Substitutions in a minibinder against bacterial 7,8-dihydroneopterin aldolase

The target was bacterial 7,8-dihydroneopterin aldolase: MSHKISLKNMVFYGFHGVYEFERELGQRFYVDLDMKADLRQAGVNDRLEETIDYVSVYNQTKEIVENHRFQLLEALSYHIAGEVLRLRPLVEEVTVRVRKPSVPIAAALDCVEVEAVRRRGE

The starting minibinder was: MSELEKEFIREVKEIFGDEAEEAIELFRRLRERLGMSMSELIIAVRFFKSNDPFEKLERLKALLKRR

Folding the sequences together gives this model.
């Protein structure tokens, strides 16, 4: 793939988690999203219609994180990756990393992060 | 007072300091609203300890006012 487009550290308020109180109270979730694609034509021609609309990717990610409810970060990340891939034929691979900073354990760590990778044709 | 209730109170005081009495009441109301065990309530207190505990407390107040 000639190009990678990355949306870095998107911040949304969502209601995901295995505990009911997590789903009722919500928390901030941090999302990275990488797209690998052959964008050589856009690179040569400098035409907007020949690349990926990353604003639409941001808005789709926002809608999923804010309006869906998953118990697992694995399910959330996998769903985002699948939906982004499904709607954008130019995209060959999507990587989604979701970070959950509010860990309901007595542990000295900054967050839990789950990464999902989905490829066209898988 | 049970050992779990002592732990709950201790952890709330550690997080909320001078606001601990108000927070304890709000957590007890949360427990009642959601039908939580004391063990689950302690887990919820630790959730508040992670990042922005007072912001989360304000969200808890708002949740408890809704029907």
């Amino acid at each position: 793939m000639s190009h990678k487009i990355s949306l870095k550290n998107m911040v949304f308020y969502g209601f995901h988690g295995v505990y009911e109180f997590e789903r009722e109270l919500g928390q901030r979730f941090y999302v990275d999203l990488d797209m690998k694609a052959d964008l050589r034509q856009a690179g040569v021609n400098d035409r907007l219609e020949e690349t990926i609309d990353y604003v639409s990717v941001y808005n789709q990610t926002k809608e999923i994180v804010e309006n869906h409810r998953f118990q697992l970060l694995e399910a959330l990340s996998y769903h985002i990756a699948g939906e982004v891939l499904r709607l954008r034929p130019l995209v060959e691979e999507v990587t989604v990393r979701v970070r959950k900073p509010s860990v309901p354990i007595a542990a000295a760590l900054d967050c839990v992060e789950v990464e999902a990778v989905r490829r066209r044709g898988e | 007072m049970s050992e779990l209730e002592k732990e709950f109170i201790r952890e709330v005081k550690e997080i909320f300091g001078d606001e601990a009495e108000e927070a304890i009441e709000l957590f007890r109301r949360l427990r009642e609203r959601l039908g939580m065990s004391m063990s689950e309530l302690i887990i919820a207190v630790r959730f508040f300890k992670s990042n922005d505990p007072f912001e989360k407390l304000e969200r808890l107040k708002a949740l408890l006012k809704r029907r």

Nothing was measured in a lab, so every structure and every outcome here is a computed prediction.

The first mutant changed binder asparagine 51 to isoleucine. Asn51 sat in a loop and hydrogen bonded to the backbone of target Pro101. Compared with the parent sequence (the best design so far, here the start), the substitution produced far looser predicted binding. The mutant could not be placed reliably on the target. An isoleucine side chain cannot make that hydrogen bond, and its branching may also have strained the loop.

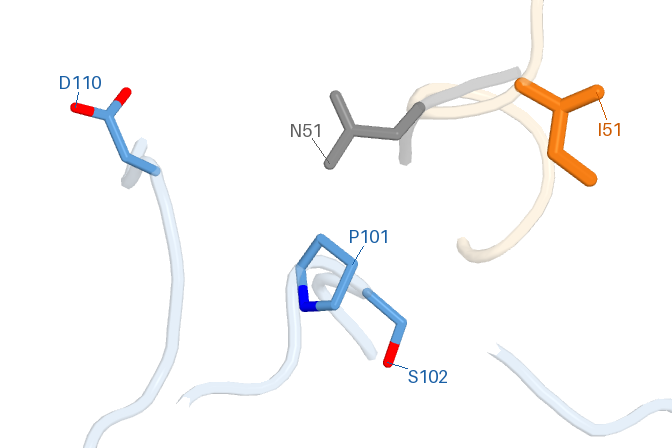
Asparagine 51 to isoleucine near target Pro101 and Ser102, with the old side chain gray, the new one orange and target residues blue. Throughout, dashed lines are the polar contacts of just the one model drawn; only those that persist from model to model count as bonds in the text.

Changing asparagine 51 to tyrosine replaced the same partner of target Pro101. This seemed to hurt modelled binding. Again the binding position was uncertain, leaving no contacts to interpret, but both results suggested that the loop preferred a small polar residue.

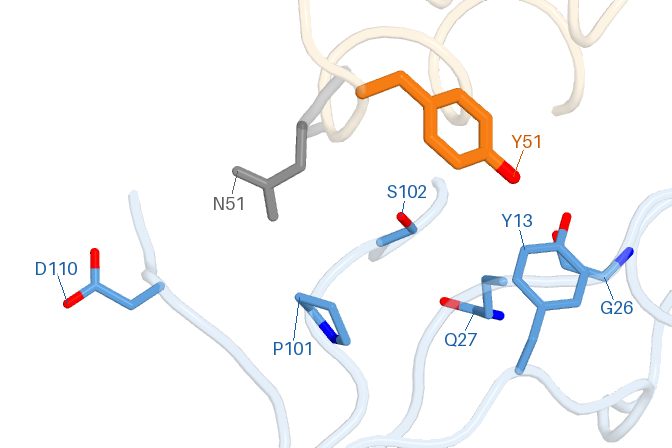
Asparagine 51 to tyrosine, overlaid on the parent's pose near target Gln27, Pro101 and Ser102.

In binder helix 3, isoleucine 43 to leucine altered a residue lying against target Tyr19, Phe21 and Pro104. The prediction placed this mutant above the parent sequence, and it was carried forward. Leu43 touched Tyr19 and Phe21, and binder Met36 now reached Phe21 too. Moving the branch point away from the backbone probably suited the helix and let it settle against these rings.

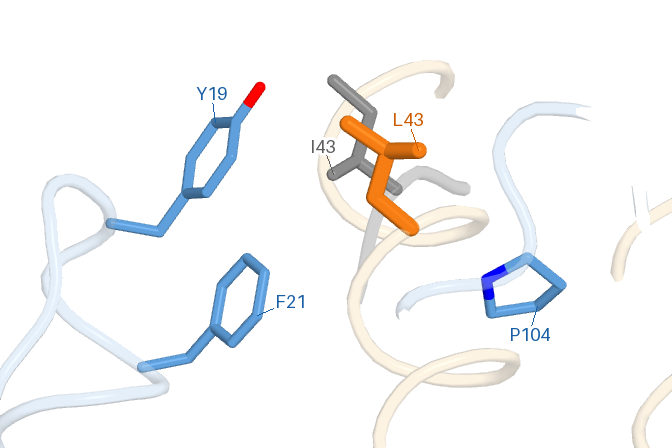
Isoleucine 43 to leucine beside target Tyr19, Phe21 and Pro104.

Leucine 34 to lysine changed a helix 2 residue that rested on target Glu20 and Phe21. Computed binding was much looser than for the parent sequence, and no dependable arrangement of the complex emerged. Lysine could in principle pair with Glu20, but nonpolar cover for Phe21 apparently mattered more.

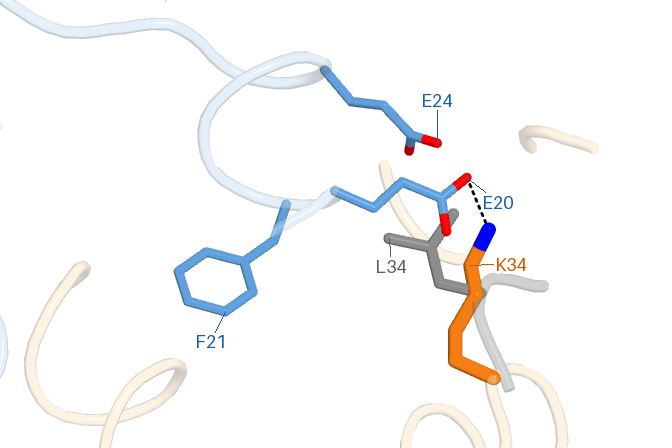
Leucine 34 to lysine beside target Glu20, Phe21 and Glu24.

The next mutant combined serine 50 to alanine in helix 3 with lysine 56 to tyrosine in helix 4. Ser50 had leaned on target Ser102, while Lys56 only grazed target Leu25 and Gly26. The pair seemed to help predicted binding, and both substitutions entered the parent sequence. Tyr56 lay against Leu25 and Gly26 and hydrogen bonded to target Tyr13 and the Gly26 backbone. Ala50 just brushed target Pro101 and Ser102, and binder Asp52 lost a salt bridge to target Arg28. Fuller packing at 56 was a plausible cause, although neither substitution was tested alone.

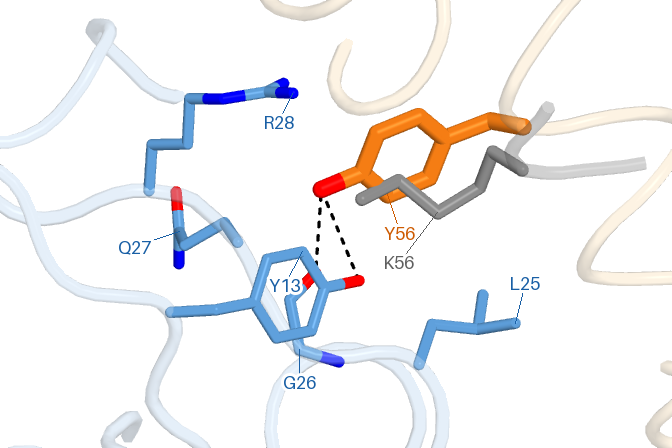
Lysine 56 to tyrosine among target Tyr13, Leu25 and Gly26.

Tyrosine 56 to aspartate came together with leucine 60 to valine, also in helix 4. Tyr56 had engaged target Tyr13, Leu25 and Gly26, whereas Leu60 scarcely reached Leu25. The calculation put this mutant far below the parent sequence. Asp56 kept only a faint contact with Tyr13. Val60 did meet Leu25, but binder Leu63 came away from it, and binder Asn51 left target Pro101. A short, charged side chain probably suited the surface around Leu25 poorly, though the valine may have shared the blame.

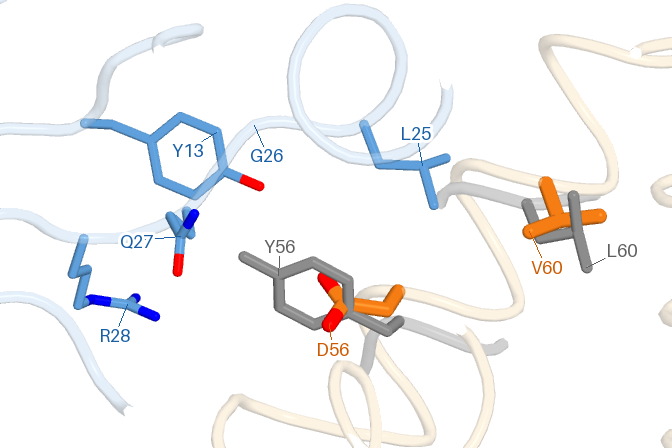
Tyrosine 56 to aspartate and leucine 60 to valine near target Tyr13, Leu25 and Gly26.

Another double mutant joined alanine 44 to valine in helix 3 with arginine 59 to lysine in helix 4. Ala44 had touched target Phe21, and Arg59 had lain against target Tyr13 and hydrogen bonded to it. Relative to the parent sequence, the pair gave looser modelled binding. Both new residues kept their partners, but the hydrogen bond disappeared and binder Met36 lost Phe21. Crowding by valine or the shorter reach of lysine could have been responsible.

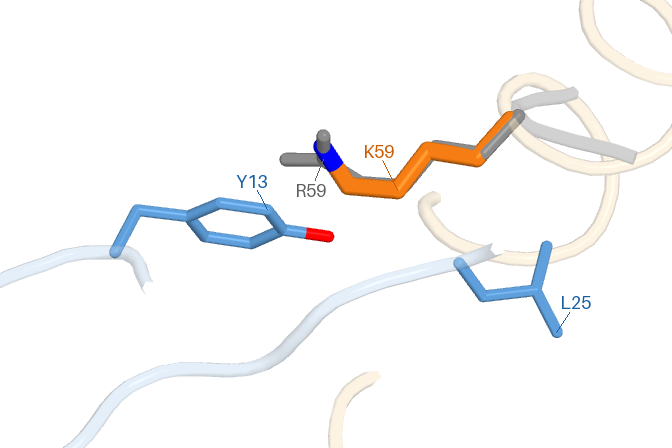
Arginine 59 to lysine beside target Tyr13 and Leu25.

Arginine 59 to isoleucine then changed that partner of target Tyr13 on its own. It seemed not to matter for predicted binding, and arginine stayed. Ile59 only skimmed target Tyr13 and Leu25, while binder Glu40 gained a contact with target Tyr19. The hydrogen bond to Tyr13 therefore looked dispensable, or at least replaceable.

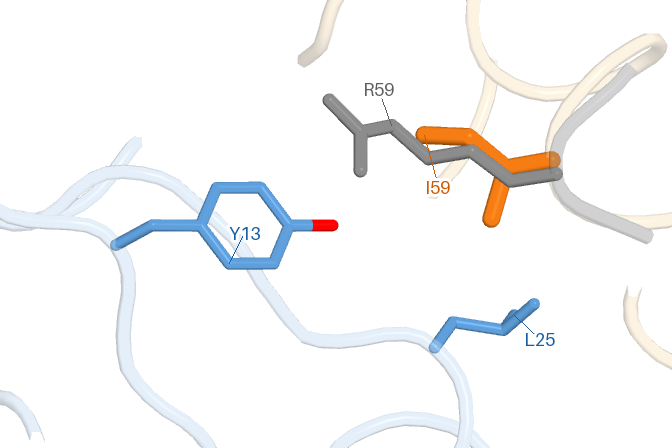
Arginine 59 to isoleucine beside target Tyr13 and Leu25.

Tyrosine 56 to methionine replaced the ring that covered target Leu25 and Gly26 and hydrogen bonded to Tyr13 and Gly26. Modelling ranked it above the parent sequence, and methionine was kept. Met56 rested on Leu25 without either hydrogen bond, and binder Leu60 now pressed against Leu25 as well. A flexible nonpolar chain may have let helix 4 fit more closely around that leucine.

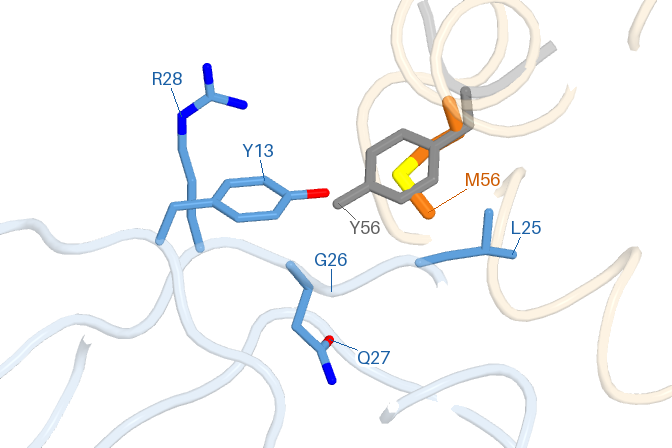
Tyrosine 56 to methionine among target Tyr13, Leu25 and Gly26.

In helix 3, arginine 46 to tryptophan changed a residue touching target Ala106. Predicted binding was equivalent to that of the parent sequence, which was retained. Trp46 also touched Ala106, while binder Asn51 traded its contact with target Pro101 for a hydrogen bond to Ser102. The large ring apparently found little extra surface to bury.

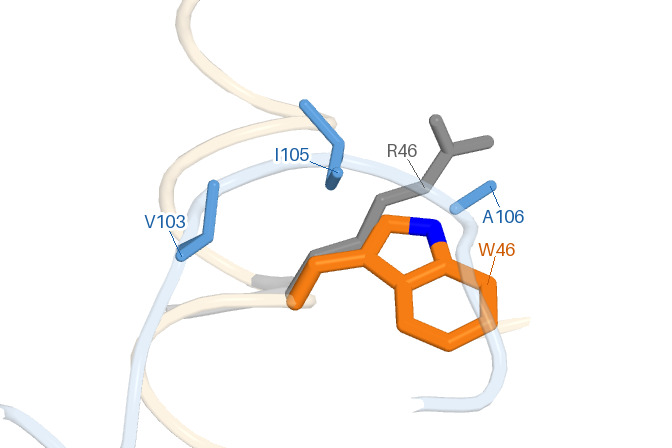
Arginine 46 to tryptophan near target Val103, Ile105 and Ala106.

Leucine 60 to valine was next made alone, with Leu60 now seated on target Leu25. It appeared to hurt computed binding. Val60 still reached Leu25, but binder Leu63 lost both Glu24 and Leu25 of the target. The shorter, beta-branched residue probably shifted helix 4, at a cost that a new salt bridge from binder Arg66 to Glu24 did not repay.

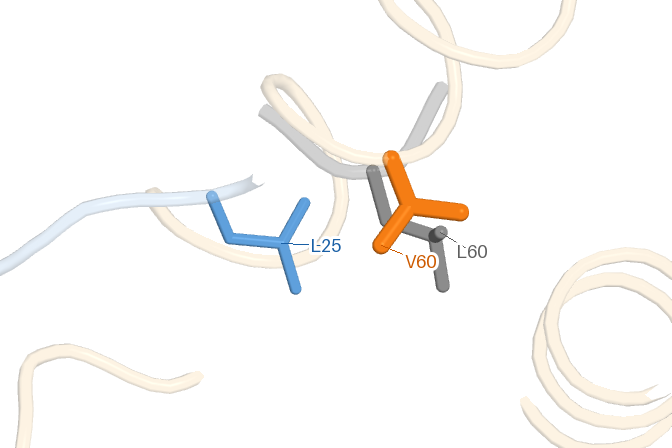
Leucine 60 to valine beside target Leu25.

One turn farther along, leucine 63 to valine shortened a side chain that contacted target Glu24 and Leu25. The prediction placed it level with the parent sequence, and it was not adopted. Val63 held on to Leu25, and binder Leu34 picked up Glu24, so coverage of the target probably changed little.

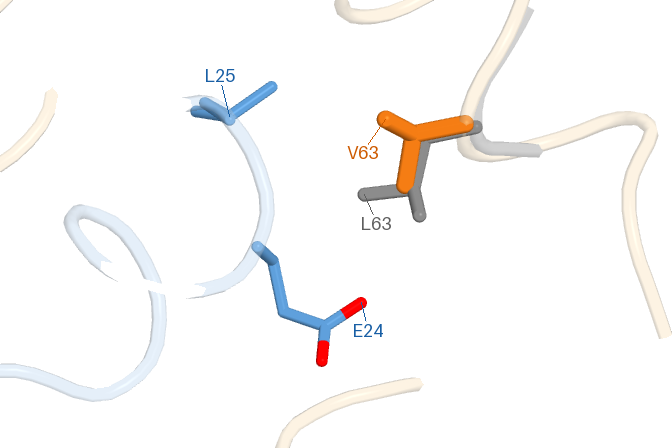
Leucine 63 to valine beside target Glu24 and Leu25.

Leucine 43 to glutamate put a charge where the current parent sequence touched target Tyr19, Phe21 and Pro104. Modelled binding was about equivalent, and leucine remained. Glu43 lost Pro104 but still lay against both aromatic rings. Like leucine, glutamate favors helices and is unbranched at its beta carbon, which may have counted for more here than overall hydrophobicity.

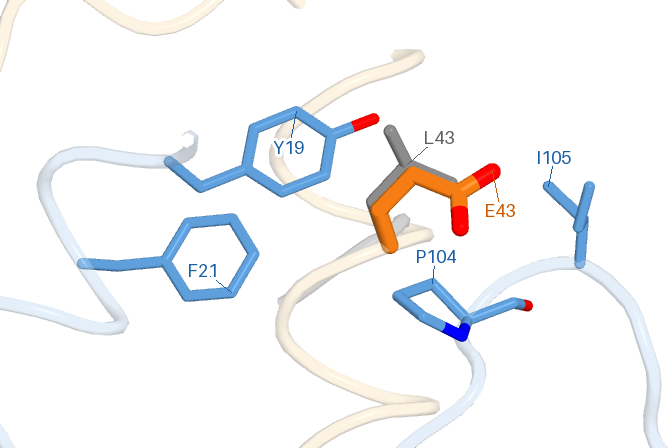
Leucine 43 to glutamate beside target Tyr19, Phe21 and Pro104.

Alanine 50 to arginine enlarged a residue that had only glancing contact with target Pro101 and Ser102. This seemed to weaken predicted binding. Arg50 actually made fuller contact with Ser102, so the contacts did not explain the loss. A bulky charged group may have been awkward to accommodate so near the target loop.

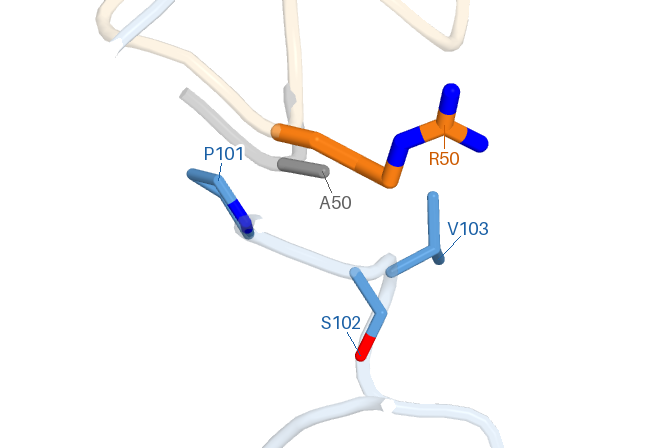
Alanine 50 to arginine near target Pro101, Ser102 and Val103.

Lysine 6 to arginine fell in helix 1, at a position with no lasting target contact. The calculation put it level with the parent sequence, which stayed unchanged. Arg6 did not engage the target either, and keeping the same charge presumably disturbed little.

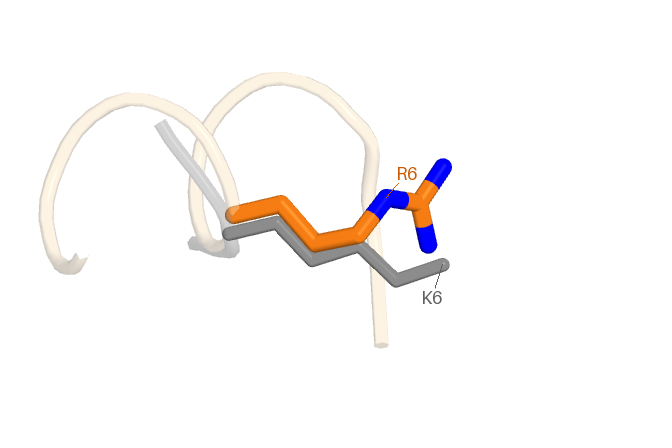
Lysine 6 to arginine, with no target residue near enough to show.

Arginine 59 to tryptophan placed a large ring where arginine had packed and hydrogen bonded with target Tyr13. Compared with the parent sequence, it gave looser computed binding. Trp59 made only marginal contact with target Tyr13 and Leu25. Isoleucine had lost the same interactions without penalty, so the ring's bulk was the likelier problem.

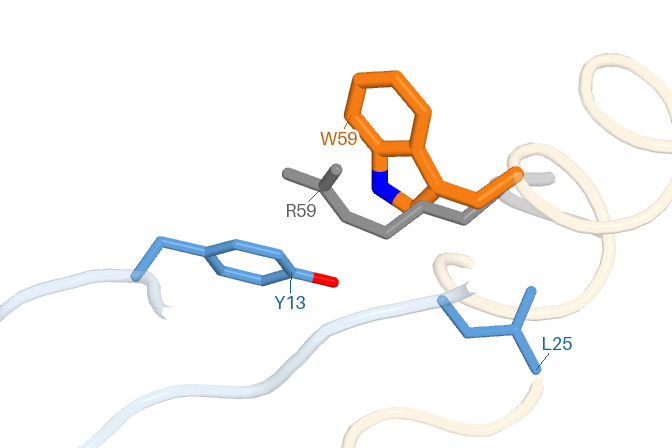
Arginine 59 to tryptophan beside target Tyr13 and Leu25.

Phenylalanine 47 to leucine changed a helix 3 residue spanning target Phe21, Glu22, Leu25 and Gln27. The substitution appeared to harm modelled binding. Leu47 reached only Phe21 and Gln27, and binder Met56 also lost Leu25. The broad ring was probably needed to bridge the target's Phe21 and Leu25.

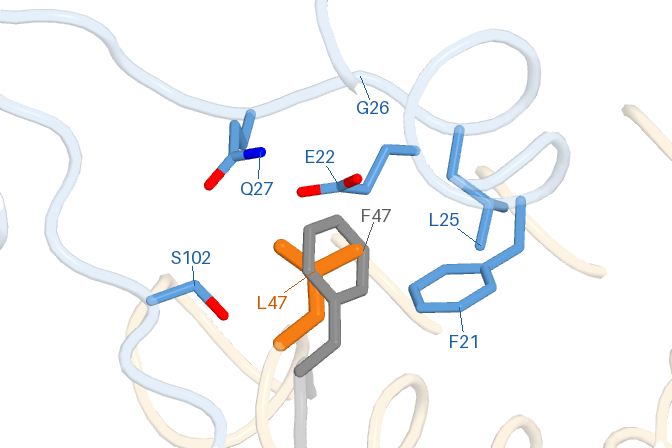
Phenylalanine 47 to leucine among target Phe21, Glu22, Leu25 and Gln27.

Valine 12 to isoleucine altered another helix 1 residue without a consistent target partner. It was predicted to be on a par with the parent sequence and was not kept. Ile12 likewise stayed out of the interface, and the binder apparently absorbed the extra carbon.

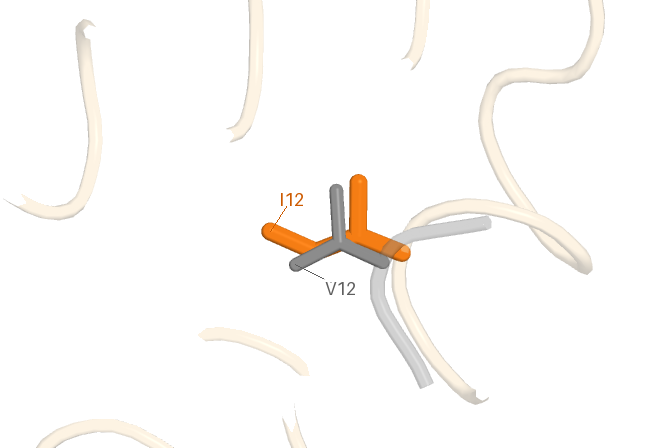
Valine 12 to isoleucine, with no target residue close enough to draw.

The best design overall carried isoleucine 43 to leucine, serine 50 to alanine and lysine 56 to methionine. It ranked far above the start in predicted binding, and its interface was modelled with confidence.

Its sequence was: MSELEKEFIREVKEIFGDEAEEAIELFRRLRERLGMSMSELILAVRFFKANDPFEMLERLKALLKRR

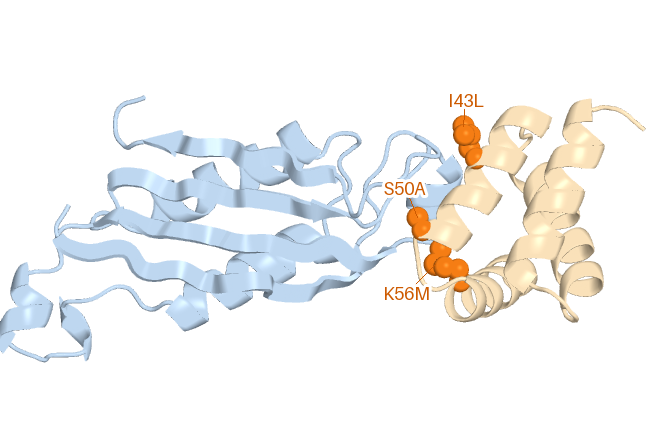
The whole final complex, with the target pale blue, the binder pale orange and side chains that differ from the start as orange spheres.

Taken together, the predictions favored a binder that covered Phe21 and Leu25 on the target helix with nonpolar side chains. Binder Leu34, Met36, Leu43 and Ala44 surrounded Phe21, while binder Phe48, Met56, Leu60 and Leu63 gathered around Leu25, and Phe47 reached both. The clearest preferences were leucine at 34 and 60, the aromatic ring at 47 and flexible methionine at 56. At 43, leucine and glutamate did about equally well. Facing the target's Pro101 and Ser102, the predictions favored a small residue at binder position 50 and asparagine at 51. Binder Glu55 paired with target Arg28 but was never varied, and binder positions 46 and 63 tolerated the replacements tried.

The choices to avoid, by the same predictions, were lysine at 34, leucine at 47, arginine at 50, a large hydrophobic residue at 51, tryptophan at 59 and valine at 60. Aspartate at 56 was also suspect, as was valine at 44 combined with lysine at 59, though these appeared only in double mutants. A close nonpolar fit around the target helix seemed to count for more than hydrogen bonds to target Tyr13.